Target, an enamine/imine deaminase from Pseudomonadota: MAMIERIETGIAPSSAPISDAVRAGKHVWLVAIAEDPVSGEIVAGGIEAQARRCIQNLEIAVKAAGGSLRNLVMVQIFLIDSADASGMNAVYREFFTEQPFPVRATVVVKELLAEGLRIEMTATAVLG

Starting design, an 88-residue minibinder: SLFELVRKLGSAGRVYELVEELLESKSSVEALRIKRYIYRQVKENADKISREDFEILLSIFKRMTGYPGIRALVRLVRKNIAEIDAAN

Backbone model:
């Protein structure tokens, strides 16, 4: 049975029982929000700044697990405003430049549960 | 050099040692953890850090602006300089 291992990412920890990254065998499950990884504060600057920070945090976490963004196989994106989709996609294209691209679902939810947060992402990675 | 700037920090205690450890860190995870500890130490011990030492810390961190988490450190140091200036 593969052990479930929490991956230490270095990102500011949550006081809630939530991990940024867990691994079992070659599979990694990831979550990221648009927080500064040192202070834990949600970054200002609207959807483009938040999408960039969110993906950068995802990248920090998957690298800590021994992979890279190229190991992502699935990405789920949660927005609070459909008007943000264009700005989010512009930033996303800066980070995901080579095929095969991860599968992706993007949805708009009523709200995200941190003050000022406009985007949250989950992802799954397969390590080589 | 960044090491020469670190040597200009006065007796800032643990913060000086942590900045040196940051500059010598071997991995991104270790570097980020050290940055978080610096952030906490500066925030919790701001009254024990001189304005001169905050200026040196600012100079050091501004030279590292491409690294994860440095913006939070820069903001924290600038806030403390402003608070010292407002109190004088």
């Amino acid at each position: 049975m593969a052990m479930i291992e929490r991956i230490e990412t270095g990102i500011a920890p949550s006081s809630a029982p939530i991990s940024d990254a867990v691994r079992a065998g070659k599979h990694v499950w990831l979550v990221a929000i648009a927080e500064d990884p040192v202070s834990g504060e949600i970054v200002a600057g609207g959807i483009e700044a938040q999408a960039r920070r969110c993906i950068q945090n995802l990248e920090i976490a998957v690298k800590a697990a021994g992979g890279s963004l190229r190991n992502l196989v699935m990405v789920q994106i949660f927005l609070i405003d459909s008007a943000d989709a264009s700005g989010m996609n512009a930033v996303y294209r800066e980070f995901f430049t080579e095929q095969p691209f991860p599968v992706r679902a993007t949805v708009v939810v009523k709200e995200l549960l941190a003050e000022g947060l406009r985007i949250e992402m989950t992802a799954t990675a397969v390590l080589g | 050099s960044l090491f020469e700037l670190v040597r200009k920090l006065g007796s800032a205690g643990r913060v000086y040692e942590l900045v040196e450890e940051l500059l010598e860190s071997k991995s991104s995870v270790e570097a980020l953890r050290i940055k978080r500890y610096i952030y906490r130490q500066v925030k919790e011990n701001a009254d024990k850090i001189s304005r001169e030492d905050f200026e040196i810390l600012l100079s050091i961190f501004k030279r590292m602006t491409g690294y994860p988490g440095i913006r939070a450190l820069v903001r924290l140091v600038r806030k403390n300089i402003a608070e010292i200036d407002a109190a004088n």

The site lay mostly on two target loops, Glu8 to Pro13 and Asp36 to Glu41, with the helical residues Arg53, Ile60 and Ala64 alongside. It mixed nonpolar surface with acidic side chains. The binder faced it with helix 3, helix 5 and the loop around Pro68.

All structures and binding changes were computed by prediction, and none was measured at the bench. Each mutant was made from and compared with the parent, meaning the best design up to that point.

## Mutant 1: Leu32→Ile

Leu32, on binder helix 3, rested against the target's Gly10, Ile11 and Pro37, spanning both loops. With isoleucine there, predicted binding was weaker, and the binder could not be placed reliably. The two side chains are equal in size, so shape was the likely problem: isoleucine branches next to the backbone and puts less bulk at its tip.

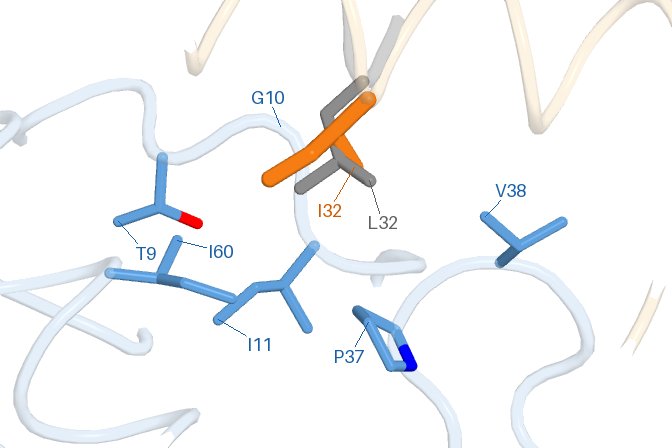
Leu32→Ile, with the old side chain in gray, the new one in orange, and target residues including Gly10, Ile11 and Pro37 in blue. In every panel, a dashed line is a polar contact in that particular model; some don't hold up in repeat predictions, and the text doesn't count them.

## Mutant 2: Val29→Lys

Val29, a turn earlier on helix 3, sat against target Glu8, Thr9 and Ala64. Lysine was computed to be highly unfavorable. No dependable bound arrangement emerged. Although a positive charge near Glu8 might seem attractive, a long, charged side chain probably fitted poorly where a compact, nonpolar one had been.

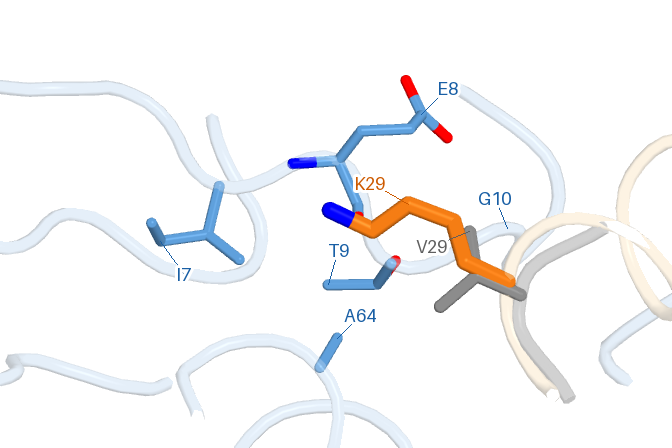
Val29→Lys laid onto the parent's pose, with target Glu8, Thr9 and Ala64.

## Mutant 3: Arg36→Ile

Arg36 of helix 3 formed a salt bridge with target Glu8, hydrogen-bonded to the backbone of Gly10, and lay along Gly10 through Pro13 and Val38. Predicted binding was far weaker with isoleucine, and the docking became uncertain. A short hydrocarbon can supply neither polar interaction and has less reach along the loop, which plausibly explained the loss.

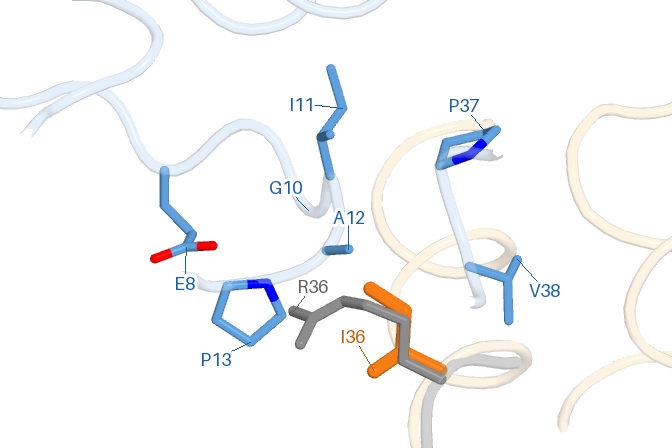
Arg36→Ile beside target Glu8, Gly10 through Pro13, and Val38.

## Mutant 4: Gly69→Ile

Gly69, in the binder loop before helix 5, only grazed target Asp36, Pro37 and Val38. Isoleucine was expected to hurt badly, and it gave no trustworthy complex. A glycine with little contact need not mark spare room. The target may have passed too close for a bulky side chain, or the binder loop may have needed glycine's backbone freedom.

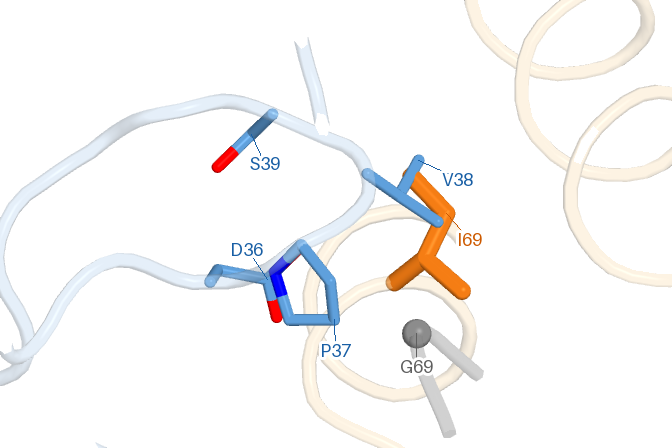
Gly69→Ile superimposed on the parent's pose, near target Asp36 through Ser39.

## Mutant 5: Arg36→Glu

This substitution reversed the charge of the arginine that paired with target Glu8 and bonded to the Gly10 backbone. It was computed to be strongly unfavorable, leaving the binder's position unresolved. Glutamate cannot donate arginine's hydrogen bonds, and it would probably have repelled Glu8 as well.

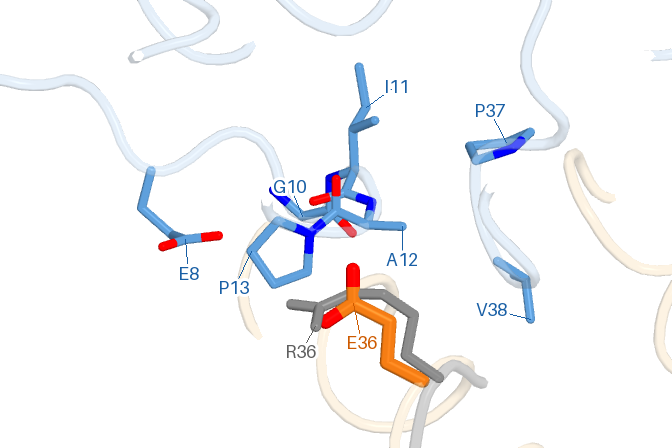
Arg36→Glu laid onto the parent's pose, with target Glu8, Gly10, Pro13 and Val38.

## Mutant 6: Leu32→Ile + Gly69→Ser

Binder Leu32 touched target Gly10, Ile11 and Pro37, while Gly69 skirted the target's Asp36 to Val38. The pair weakened predicted binding and yielded no reliable placement. Leu32→Ile alone had brought a similar setback, so little could be inferred about serine beyond its failure to rescue the design.

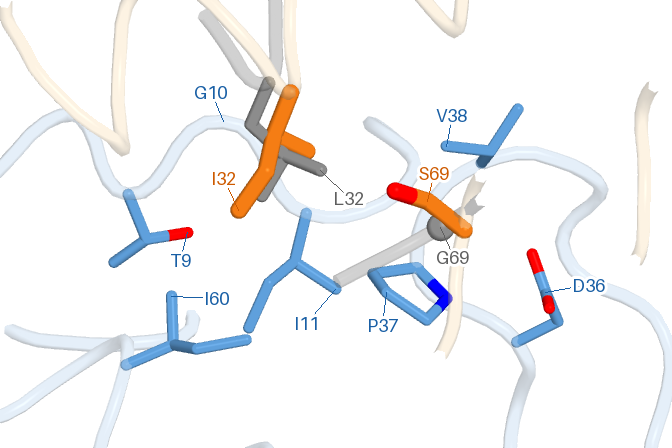
Leu32→Ile + Gly69→Ser, with target Gly10, Ile11, Asp36, Pro37 and Val38.

## Mutant 7: Arg33→His + Ala72→Glu

Arg33 on helix 3 leaned on target Glu8, and Ala72 on helix 5 met target Val38. Together, these substitutions were expected to hurt severely. The modelled complex was too uncertain for its contacts to be read. Glutamate may have added unwelcome bulk and charge beside an acidic loop, but its effect could not be separated from that of histidine.

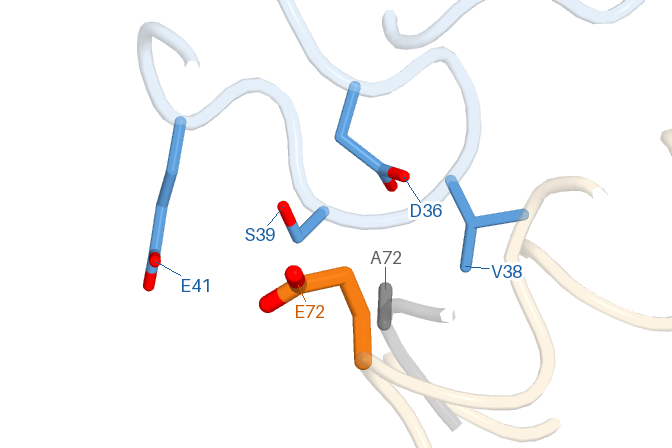
The Ala72→Glu substitution, with target Asp36, Val38, Ser39 and Glu41.

## Mutant 8: Arg33→Phe

Here binder Arg33, in contact with target Glu8, was replaced alone. Predicted binding was essentially unchanged, and the starting design remained the parent. Phenylalanine also lay against Glu8, suggesting that in this background the contact needed side-chain surface more than positive charge.

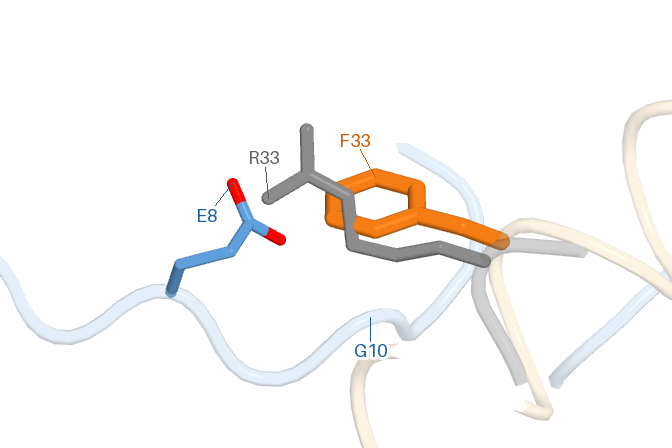
Arg33→Phe next to target Glu8 and Gly10.

## Mutant 9: Tyr37→Glu

Tyr37 sat on helix 3 with no consistent target contact. Glutamate was computed to be favorable, and this mutant became the parent. Glu37 made no lasting contact either, so the contacts did not explain the gain. An indirect effect on the helix or its nearby arginines was possible.

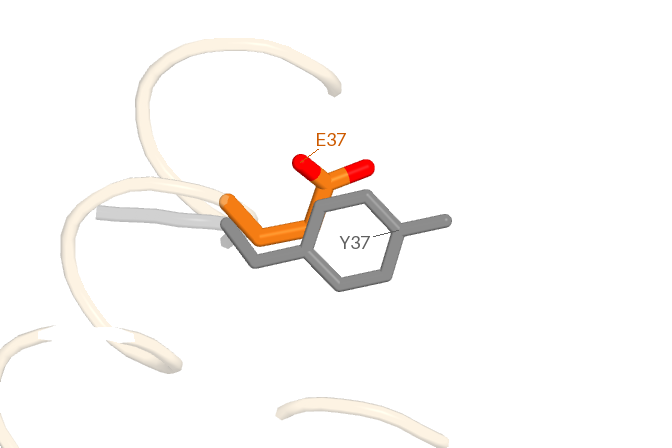
Tyr37→Glu, with no target residue close enough to be drawn.

## Mutant 10: Tyr39→Ile + Ala72→Gln

Tyr39 of helix 3 covered target Val38 and Ser39, and binder Ala72 met Val38 from helix 5. Predicted binding was much weaker for the double mutant, which had no well-defined bound position. Removing a broad ring and enlarging a small residue may have spoiled the fit around Val38, though neither substitution could be blamed individually.

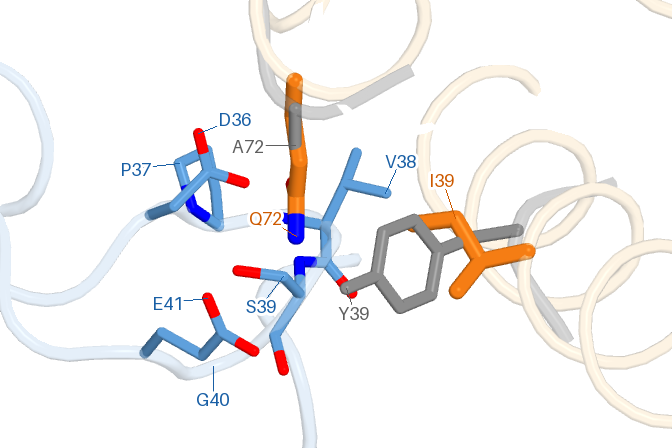
Tyr39→Ile + Ala72→Gln overlaid on the parent's pose, with target Asp36 through Glu41.

## Mutant 11: Leu32→Val + Pro68→Ala

Binder Leu32 contacted target Gly10, Ile11 and Pro37, and Pro68 in the binder loop rested on target Ile60. The combination was computed to be very unfavorable. No credible docking was obtained. Both substitutions trimmed nonpolar surface, and losing proline could also have loosened the loop, so either or both may have been responsible.

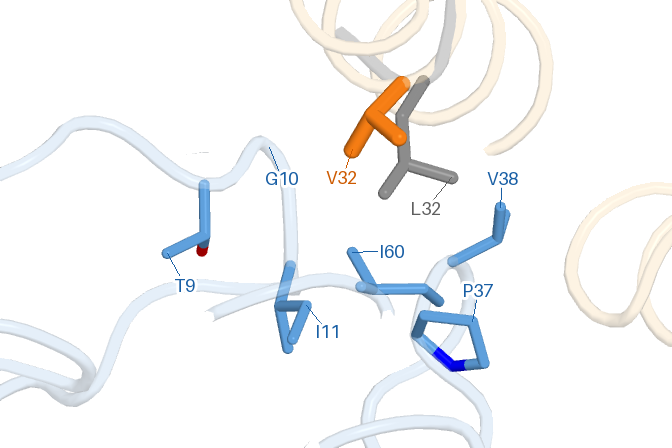
Leu32→Val laid onto the parent's pose, with target Gly10, Ile11, Pro37 and Ile60.

## Mutant 12: Arg33→Lys + Asn80→Ala

In the current parent, Arg33 both touched target Glu8 and formed a salt bridge with it. Asn80, on helix 5, had no regular target partner. The two substitutions were expected to hurt. Lys33 stayed against Glu8 without the salt bridge, while binder Leu32 picked up target Ile60. The missing ion pair may have mattered, but an indirect cost of Ala80 could not be excluded.

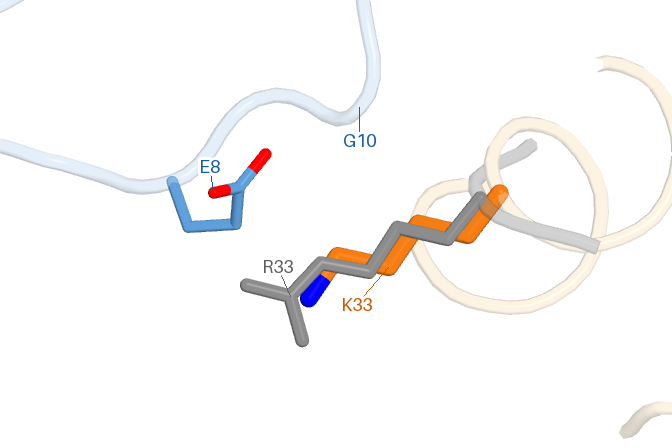
The Arg33→Lys substitution beside target Glu8 and Gly10.

## Mutant 13: Arg36→Ser

The parent's Arg36 hydrogen-bonded to the target's Gly10 backbone and lay over Ala12, Pro13 and Val38. Serine made predicted binding weaker. It bonded to the backbone of target Pro37 instead, while binder Tyr39 gained a hydrogen bond to Glu41 and binder Leu32 reached Ile60. These additions apparently did not make up for arginine's long contact with the first loop.

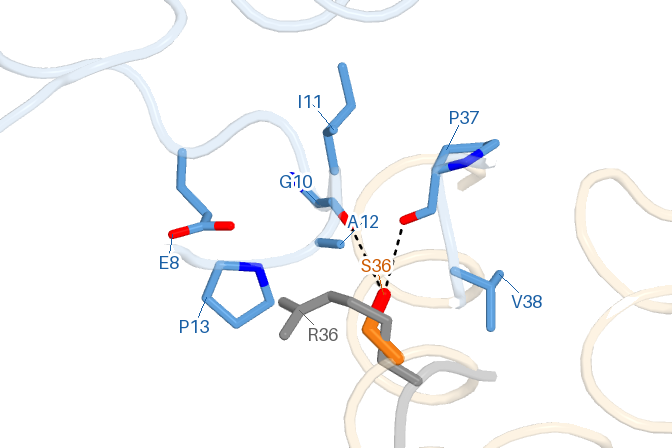
Arg36→Ser among target Gly10, Ala12, Pro13, Pro37 and Val38.

## Mutant 14: Ser28→Glu

Ser28, on helix 3, made no persistent contact with the target. Predicted binding was stronger with glutamate, which was carried forward alongside Glu37. The new side chain only brushed target Ile60, too little to account for the result. A longer-range attraction to the target's Lys63 was one possibility.

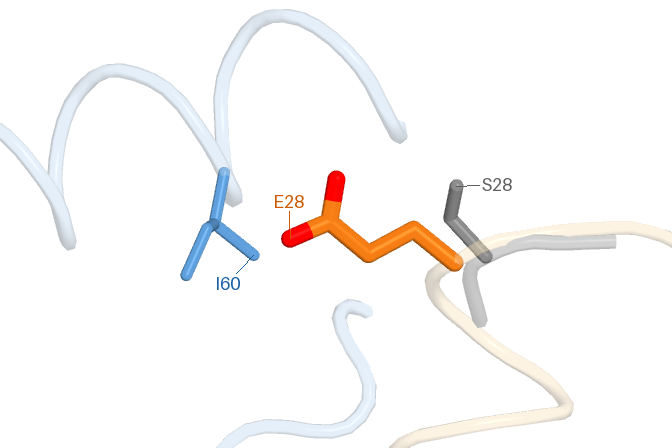
Ser28→Glu near target Ile60.

## Mutant 15: Arg33→Lys + Arg75→Lys

Binder Arg33 lay against target Glu8, whereas Arg75 on helix 5 had no stable partner across the interface. The pair was computed to be favorable, and both substitutions entered the parent. Lys33 kept the Glu8 contact, and Lys75 formed a salt bridge with target Glu41. That bridge was the likeliest source of the gain, although Arg75→Lys was never tried alone.

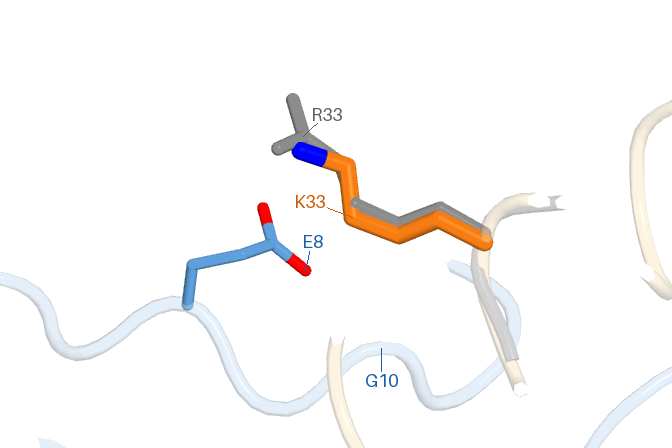
Arg33→Lys, with target Glu8 and Gly10.

## Mutant 16: Lys33→Leu + Arg71→Glu

Binder Lys33 touched target Glu8. Arg71 on helix 5 had no steady contact in this parent, though in the starting design it had been near target Arg53. These substitutions were expected to help, and both were kept. Leu33 contacted Gly10 as well as Glu8, and Glu71 lightly touched target Asp36 and Arg53. Broader packing, a more suitable charge near Arg53, or both could have contributed.

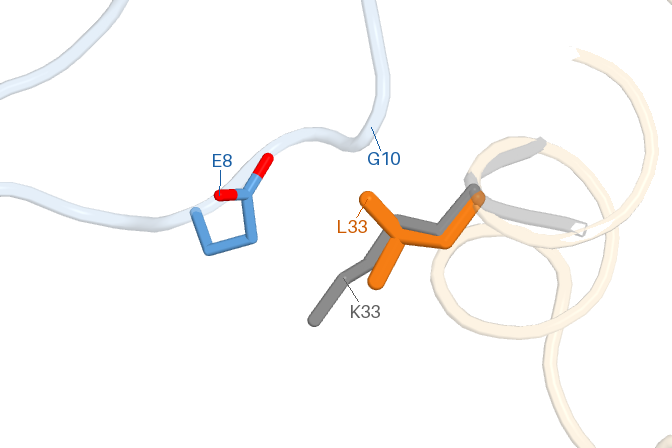
The Lys33→Leu substitution next to target Glu8 and Gly10.

## Mutant 17: Ala72→Glu

The methyl group of binder Ala72 now sat against target Asp36 and Val38. With glutamate, predicted binding was far weaker. Glu72 touched Asp36 and hydrogen-bonded to Ser39, but its charge lay close to both Asp36 and Glu41, and the bridge from binder Lys75 to Glu41 was lost. Repulsion probably contributed. So might bulk, since neutral glutamine here had also been part of a very unfavorable pair.

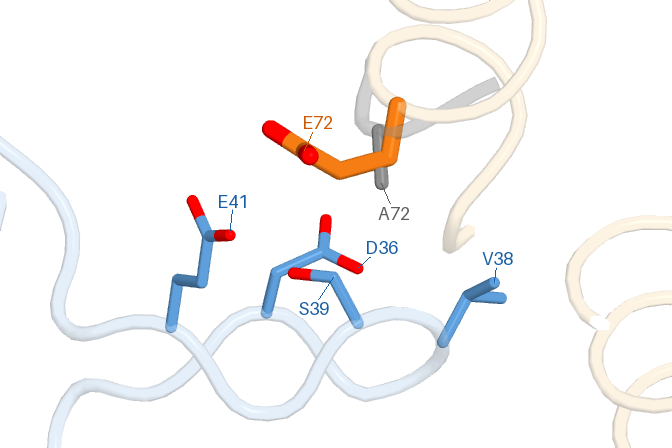
Ala72→Glu among target Asp36, Val38, Ser39 and Glu41.

## Mutant 18: Gly69→Gln

Binder Gly69 still made only glancing contact with target Asp36, Pro37 and Val38. Glutamine was computed to be unfavorable, and the parent was retained. Gln69 settled on target Ile60, which binder Leu32 and Pro68 both ceased to touch. Leu32 gained target Ile11, and binder Glu28 formed a salt bridge with target Lys63. The added side chain seemed to displace better packing, consistent with a position that had little room.

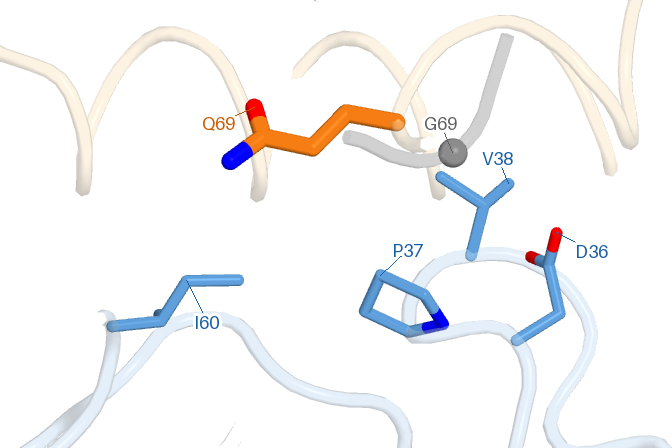
Gly69→Gln, with target Asp36, Pro37, Val38 and Ile60.

## The best design

Mutant 16 was the best overall, carrying Ser28→Glu + Arg33→Leu + Tyr37→Glu + Arg71→Glu + Arg75→Lys relative to the start. Its predicted binding was far stronger than that of the starting design, and its interface was modelled with confidence.

Final sequence: SLFELVRKLGSAGRVYELVEELLESKSEVEALLIKREIYRQVKENADKISREDFEILLSIFKRMTGYPGIEALVKLVRKNIAEIDAAN

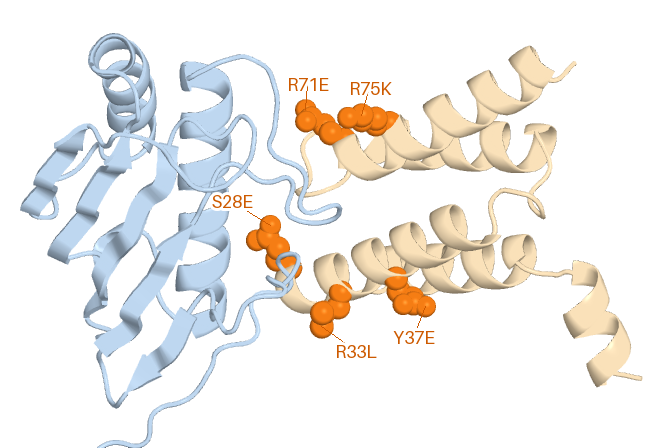
The whole final complex, with the target in pale blue, the binder in pale orange, and side chains that differ from the start as orange spheres.

## What the predictions favored

The predictions favored a closely fitted core on binder helix 3. Position 29 suited a compact valine against target Glu8, Thr9 and Ala64. Position 32 suited leucine against Gly10, Pro37 and Ile60, where even isoleucine was unfavorable. At position 36, arginine bonded to the Gly10 backbone and stretched along the loop, and it outranked isoleucine, glutamate and serine. Binder Lys35 and Tyr39 covered target Val38, and Pro68 met target Ile60, although none of these three was varied alone.

Where the binder approached the target's Asp36 to Val38, small residues were preferred: glycine at 69 and alanine at 72. The predicted gains came around this core, from glutamates at 28 and 37, for unclear reasons, and from paired substitutions that put Lys75 by target Glu41 and Glu71 near target Arg53. Position 33 could accept a nonpolar side chain against Glu8.

The choices to avoid, on these predictions, were lysine at 29, branching next to the backbone at 32, loss of arginine at 36, bulk at 69, and an acidic side chain at 72 beside the target's Asp36 and Glu41.